The surface covered by this nanobody was mostly helical, with a hydrophobic patch lying beside a run of acidic side chains. It belonged to an ImmA/IrrE family metallo-endopeptidase from Actinomycetes.

Here is the target sequence: MAAKIVDGVIFICASLTQAARRSALGHELEHIDRGSEHDIPDSWFRRKEEQAVDIIAARKLIELDDLVEALTWTRGLPDRECAWELWTDVHTLTVRIAHLTPDERRYLSNELERRQL

And here is the starting nanobody: QVQLQESGGGLVQPGGSLRLSCAASGFFVYARLVSWVRQAPGEGREWVSGIGPDDGGTDYADSVKGRFTIARDNVKNTLYLLMDSLKSDDTAVYYCAKGGLFTRTFGLDYFRSWGQGTQVTVSS

Predicted structure:
């Protein structure tokens, strides 16, 4: 378990890398912001809440302009190196890209094209 | 959508204290360099204080060292500026500003997002 919340206190695994700690902290802070820091008994609602938290936390952790810069560095490849440049884990990067809005996709595509990628 | 909303400004006498708040949304304050910048009437913008991401330290302009303290609350996603021993020279609009991870610019152009500011007036 990378992180958990107990009585309003966020605990993060001491053995995590800095990128993994940043990603775990953001995820838990989003649970607090949404009021979902406690276990949800129903597995369907728990899964939906985890998905929502993942999406929102990834958006807050990875700003669109930083994503453009990181992808420029990796020549358009959203790989482990790209996640490292963004100081996040691969899961967070994957979620961010999978949930780009139409406007964001257009902006990203235009920026990468302008940079000949 | 990144937004920054300053509050806590007001009128105080010299020697007084204020706490400014900057409520942030659309990003985590712990994950970016965030700063307070002020603009006195008829003057340019002056960087006041900043706090780095994660374990990054704090820094202050010489004009406010020892009197101002920058802090953040990660749970509330809020940046604070605790101002003590206020002087008339501290009269300004105070802005909260946020940088990105990458930049090709220096100085105040580094900051990508700004709040609308809160007025601090120090007068007898």
């Amino acid at each position: 378990m990378a992180a958990k919340i107990v009585d309003g206190v966020i605990f993060i695994c001491a053995s995590l890398t800095q990128a993994a700690r940043r990603s775990a902290l953001g995820h838990e802070l989003e649970h607090i912001d949404r009021g979902s820091e406690h276990d949800i008994p129903d597995s369907w609602f728990r899964r939906k809440e985890e998905q929502a938290v993942d999406i929102i936390a990834a958006r807050k952790l990875i700003e669109l302009d930083d994503l453009v810069e990181a992808l420029t560095w990796t020549r358009g490849l959203p790989d482990r190196e790209c996640a490292w440049e963004l100081w996040t884990d691969v899961h967070t990067l994957t979620v961010r890209i999978a949930h780009l809005t139409p406007d964001e996709r257009r902006y990203l595509s235009n920026e990468l094209e302008r940079r000949q990628l | 959508q990144v937004q920054l909303q300053e509050s806590g400004g007001g009128l105080v006498q010299p020697g007084g204290s204020l706490r400014l708040s900057c409520a942030a949304s659309g990003f985590f304050v712990y994950a970016r360099l965030v700063s307070w910048v002020r603009q006195a009437p008829g003057e340019g913008r002056e960087w006041v204080s900043g706090i780095g991401p994660d374990d990054g330290g704090t820094d202050y302009a010489d004009s406010v060292k020892g009197r101002f303290t920058i802090a953040r609350d990660n749970v509330k996603n809020t940046l604070y500026l605790l101002m003590d021993s206020l002087k008339s020279d501290d009269t300004a609009v105070y802005y909260c500003a946020k940088g990105g991870l990458f930049t090709r610019t220096f100085g105040l152009d580094y900051f990508r997002s700004w709040g609308q500011g809160t007025q601090v007036t120090v007068s007898s």

Every structure was computed, and every verdict on binding was inferred from those models rather than measured. Numbering runs sequentially along each chain, not by an antibody scheme. Each mutant was compared with the best design at that point, which I'll call the parent sequence.

## Mutant 1: Phe28Leu

Let's begin in the binder's CDR1, where leucine replaced Phe28, a ring resting against target Gly26, Leu29, Ala57, Lys60 and Leu61. The way I see it, Phe28Leu was a large loss for predicted binding. No reliable bound structure emerged, perhaps because leucine could not span that patch.

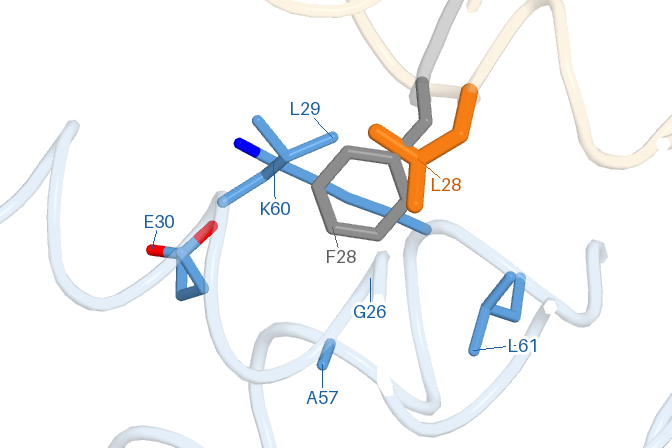
Phe28Leu is shown with the old side chain gray, the new one orange, and target residues including Leu29, Ala57 and Leu61 blue. Dashes in these pictures mark polar contacts in a single prediction; a bond that most other predictions lack is treated as absent in the text.

## Mutant 2: Leu101Ile

In CDR3, Leu101 lay against target Asp66 and Leu86, its backbone hydrogen-bonded to Asp66. Built from the parent sequence, Leu101Ile was predicted to be the stronger binder, and was carried forward. Isoleucine kept that packing and also reached target Trp87, suggesting a better-fitting shape. The backbone bond dropped out, as did binder Arg32's salt bridge to target Glu63 and binder Asp54's packing against target Arg22.

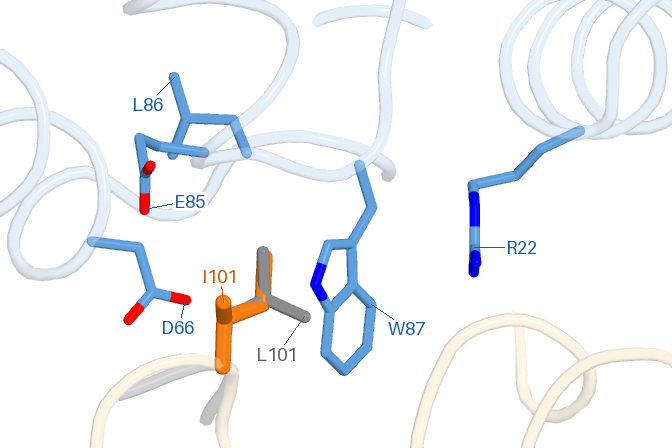
Leu101Ile is shown with target Asp66, Leu86 and Trp87.

## Mutant 3: Arg32Glu

Binder Arg32 hydrogen-bonded to the target's Leu61 backbone and formed a salt bridge with its Asp66. With glutamate there, the modelled interface bound far worse. The nanobody could not be placed with confidence, plausibly because an acid now faced an acidic surface.

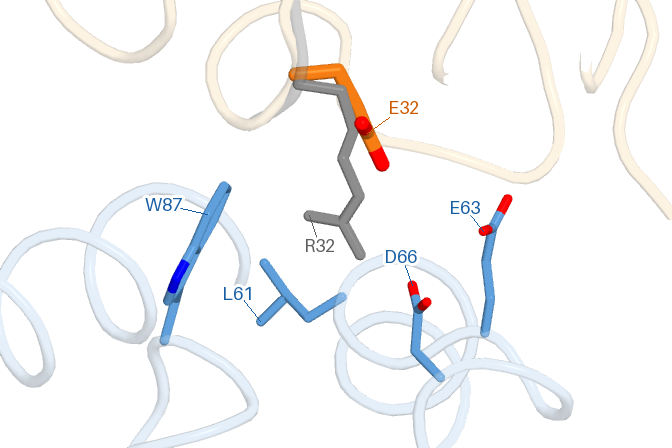
Arg32Glu is laid onto the parent's pose beside target Leu61, Glu63 and Asp66.

## Mutant 4: Arg32Phe/Arg104Tyr

Two binder arginines became aromatic: Arg32, which held target Leu61 and Asp66, and CDR3's Arg104, which had no consistent partner. I read the pair as a large loss for computed binding. The pose became uncertain. Losing the salt bridge may have mattered, but this mutant could not separate the edits.

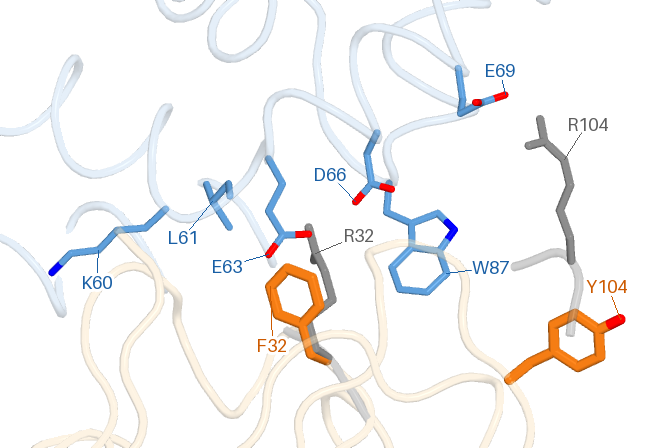
Arg32Phe/Arg104Tyr is overlaid on the parent's pose near target Glu63, Asp66 and Glu69.

## Mutant 5: Ala31Leu/Ile101Met

CDR1's Ala31 grazed target Arg22, Leu61 and Trp87, while binder Ile101 sat against target Asp66, Leu86 and Trp87. The Ala31Leu/Ile101Met mutant was predicted to be much the weaker binder. It gave no dependable complex, whether from crowding at 31, a poorer fit at 101, or something else.

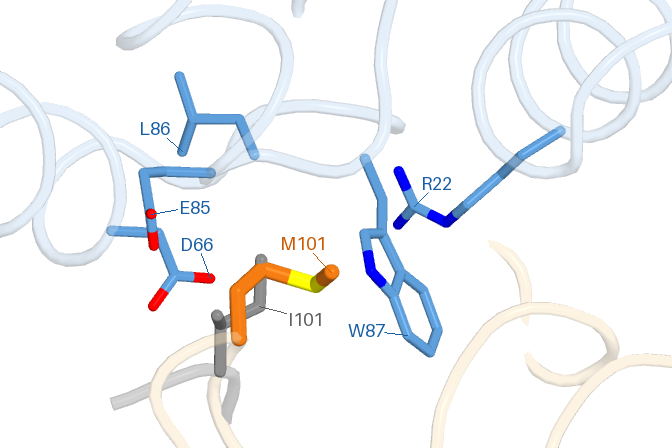
The Ile101Met edit appears with target Asp66, Leu86 and Trp87.

## Mutant 6: Phe28Ile

Next, isoleucine replaced binder Phe28 on the patch around target Leu29 and Leu61. The interface was computed to bind far worse, and no convincing pose was found. Taken with the leucine result, this suggested that the patch suited a broad, flat ring.

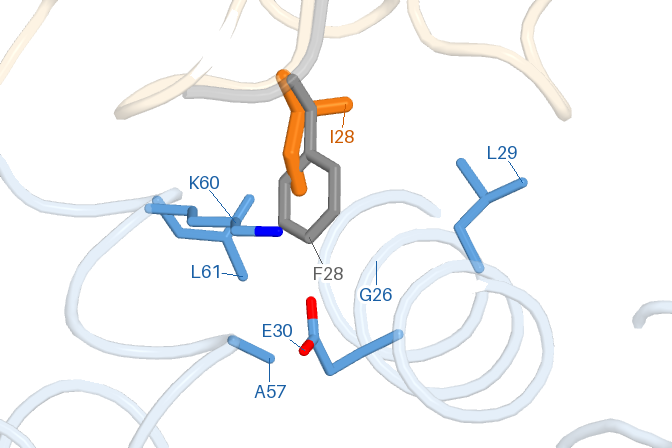
Phe28Ile is laid onto the parent's pose among target Leu29, Ala57 and Leu61.

## Mutant 7: Gly26Glu/Ala31Met

Two small CDR1 residues grew: Gly26, which brushed target Arg59 and Lys60, and Ala31, which brushed target Arg22, Leu61 and Trp87. To my eye, this was a heavy loss for predicted binding. The model offered no trustworthy placement. The loop may have lacked room, though neither edit could be blamed alone.

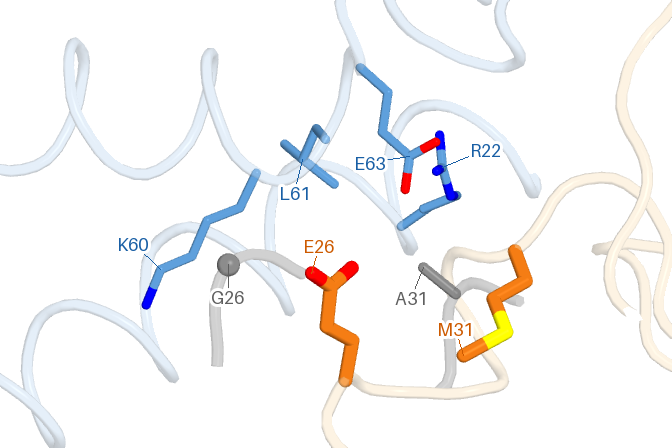
Gly26Glu/Ala31Met is shown with target Arg22, Lys60, Leu61 and Glu63.

## Mutant 8: Gly52Arg

In CDR2, Gly52 made no lasting contact with the target. The Gly52Arg mutant was predicted to be the stronger binder by far, and became the parent sequence. Arg52 made no lasting contact either, while binder Arg32 switched its salt bridge from target Asp66 to Glu63. These contacts did not explain so large a gain.

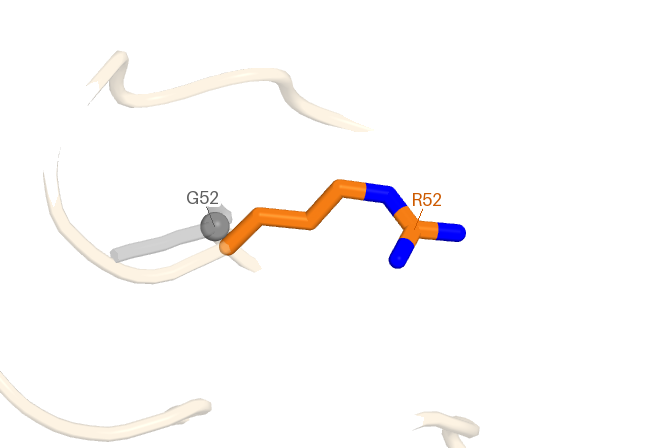
Gly52Arg is shown with no target residue near enough to draw.

## Mutant 9: Gly26Met/Ile101Arg

Binder Gly26 skimmed target Arg59 and Lys60, and binder Ile101 packed against target Asp66 and Leu86, now with a backbone hydrogen bond to Asp66. For Gly26Met/Ile101Arg, the modelled interface bound far worse. Its geometry was unresolved, so I can only suspect lost glycine flexibility, a charge against target Leu86, or both.

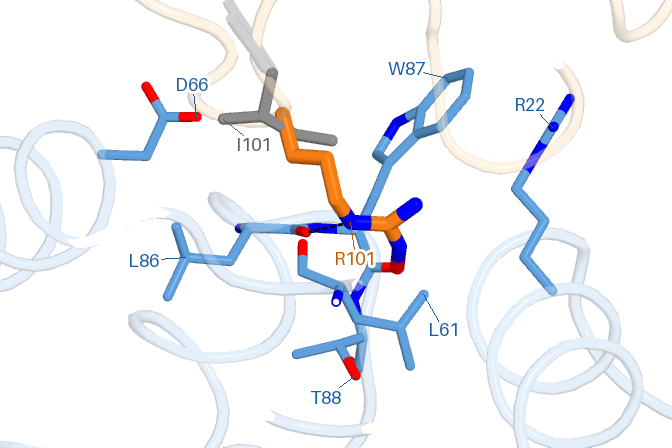
The Ile101Arg edit appears with target Asp66, Leu86 and Trp87.

## Mutant 10: Arg104Tyr

Here tyrosine replaced binder Arg104, which only lightly touched target Trp87. As I see it, this was a large loss for expected binding. Tyr104 found no steady partner, and binder Arg32 regained target Asp66. The contacts left the drop unexplained, though positive charge may have helped near this acidic surface.

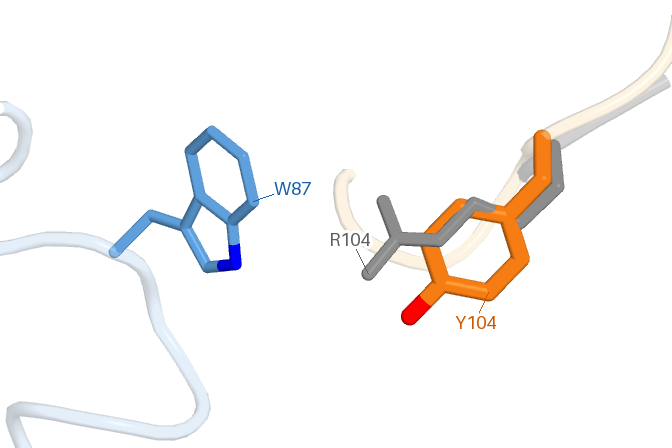
Arg104Tyr is shown beside target Trp87.

## Mutant 11: Phe27Trp

CDR1's Phe27 made glancing contact with target Lys60 and Glu63. Built from the parent sequence, Phe27Trp was computed to be a far weaker binder. No pose was credible, possibly because the larger ring disturbed the loop carrying Phe28.

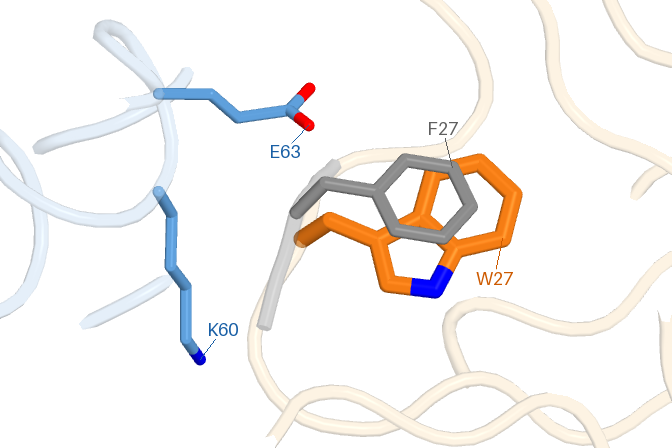
Phe27Trp is overlaid on the parent's pose near target Lys60 and Glu63.

## Mutant 12: Asp54Gln/Ile101Lys

CDR2's Asp54 hydrogen-bonded to target Gln18 and formed a salt bridge with target Arg22, while binder Ile101 held target Asp66 and Leu86. With glutamine and lysine in their places, the predicted interface bound worse. Gln54 made a backbone hydrogen bond to Gln18 but lacked the salt bridge, Lys101 kept isoleucine's contacts, and both reached target Trp87. Either edit could have carried the cost.

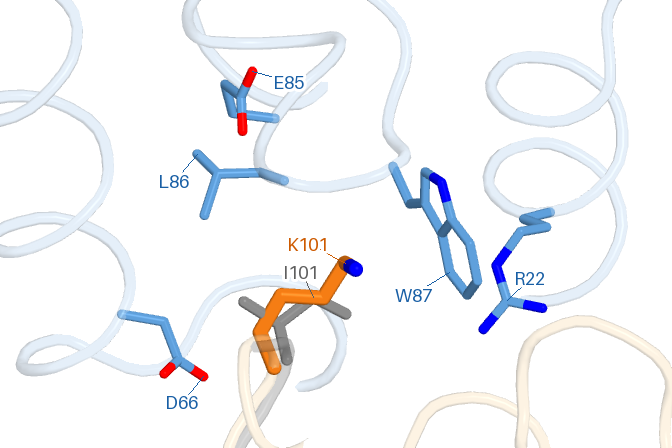
The Ile101Lys edit appears with target Asp66, Leu86 and Trp87.

## Mutant 13: Gly57Ser/Ile101Leu

Serine replaced CDR2's Gly57, which had no regular target contact, and binder Ile101, on target Asp66 and Leu86, returned to leucine. I count that a loss for modelled binding. Ser57 stayed unengaged, Leu101 packed without the backbone bond, and binder Phe102 came off target Asp66, Glu69 and Glu85. Given the earlier comparison at 101, leucine was the likelier cause.

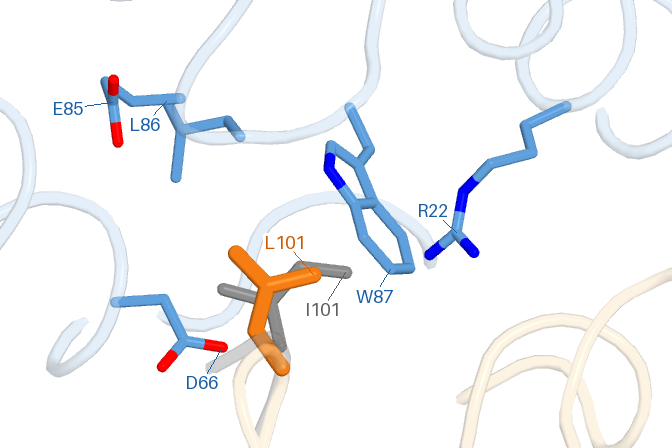
The Ile101Leu edit appears with target Asp66, Glu85 and Leu86.

## Mutant 14: Asp54Gly

This edit removed the binder side chain that bonded to target Gln18 and Arg22. The mutant was predicted to be neither appreciably stronger nor weaker, and was not kept. Gly54 merely grazed Arg22, but binder Pro53 settled against target Trp87 and binder Arg32 regained target Asp66, perhaps compensating.

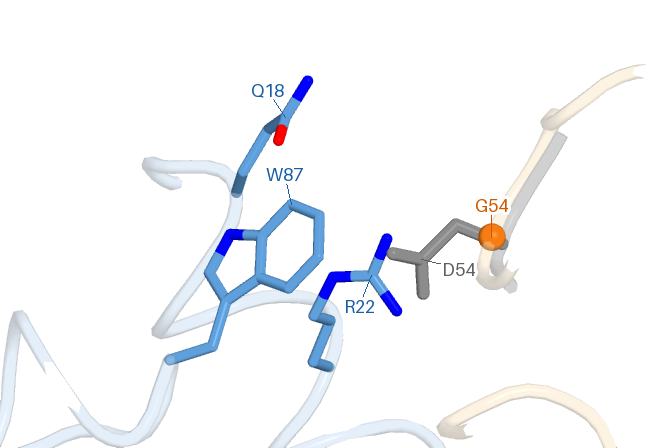
Asp54Gly is shown with target Gln18, Arg22 and Trp87.

## Mutant 15: Asp54Asn/Phe111Leu

Binder Asp54, partner of target Gln18 and Arg22, became asparagine, and CDR3's Phe111, without a stable target contact, became leucine. The computed interface bound better, and both edits entered the parent sequence. Asn54 packed against target Gln18, Arg22 and Trp87 and hydrogen-bonded to Arg22, while Leu111 stayed unengaged. Binder Pro53 and Arg32 picked up target Trp87 and Asp66, respectively. A neutral amide may have suited this mixed surface, but neither edit was tested alone.

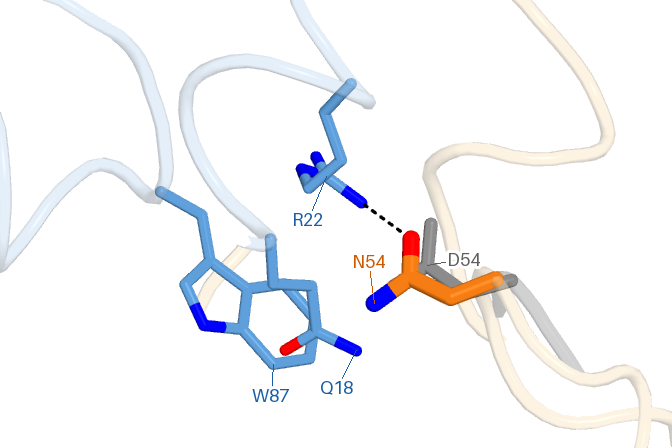
The Asp54Asn edit appears with target Gln18, Arg22 and Trp87.

## Mutant 16: Ile101Val

Valine trimmed one carbon from binder Ile101, which now lay against target Asp66, Leu86 and Trp87. The way I see it, this was a non-event for predicted binding, and isoleucine stayed. Valine preserved the packing and the backbone bond, although binder Arg32 lost target Asp66. Their shared branching at the beta carbon probably mattered more than length.

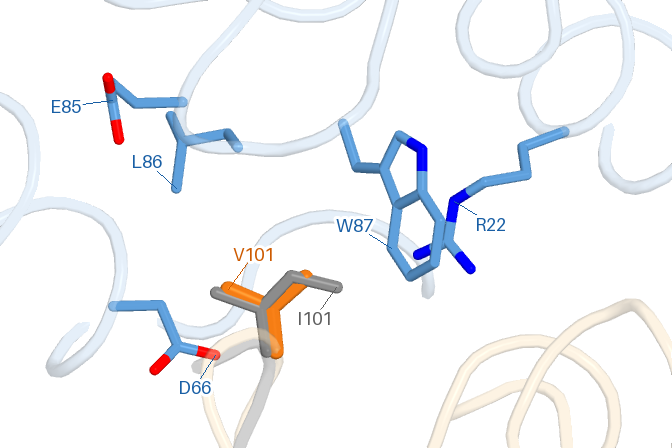
Ile101Val is shown with target Asp66, Leu86 and Trp87.

## Mutant 17: Ile101Lys

Lysine, this time alone, replaced binder Ile101 against target Asp66, Leu86 and Trp87. The mutant was predicted to be a far weaker binder. Lys101 touched Asp66 and hydrogen-bonded to its backbone, but left Leu86 and Trp87, and binder Arg32, Phe102 and Arg112 also lost contacts. Despite the nearby acids, this spot apparently preferred a compact hydrophobic group.

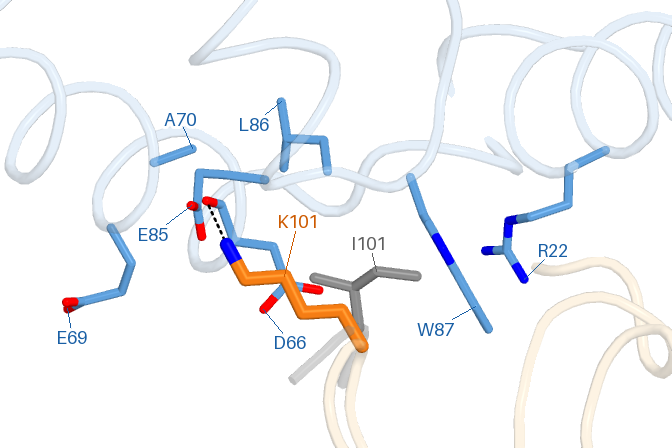
Ile101Lys is shown with target Asp66, Glu69, Leu86 and Trp87.

## What the predictions favored

The best design was mutant 15, carrying Gly52Arg/Asp54Asn/Leu101Ile/Phe111Leu, and it was predicted to bind far better than the start, with a confidently modelled interface.

Here is its sequence: QVQLQESGGGLVQPGGSLRLSCAASGFFVYARLVSWVRQAPGEGREWVSGIRPNDGGTDYADSVKGRFTIARDNVKNTLYLLMDSLKSDDTAVYYCAKGGIFTRTFGLDYLRSWGQGTQVTVSS

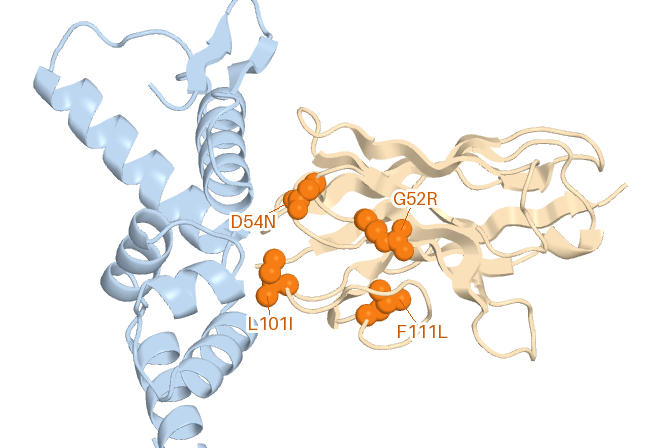
The whole final complex shows the target in pale blue, the binder in pale orange, and side chains differing from the start as orange spheres.

So what did this target want? On its patch around Leu29 and Leu61, the predictions favored phenylalanine at binder position 28, alongside Tyr30, which was never varied. Its Glu63 and Asp66 were met by the positive charges of binder Arg32, Lys98 and Arg112. Against its Leu86 and Trp87, the models preferred isoleucine or valine at binder 101, with Phe102 packed next door. They also favored arginine at binder 52 and 104, for reasons the contacts left open, and asparagine at 54 together with leucine at 111.

In the binder, the predictions argued against leucine or isoleucine at 28, an acid at 32, tryptophan at 27, tyrosine at 104, and lysine or leucine at 101. Keeping 26 and 31 small also looked prudent, although larger residues there were only tried alongside other edits.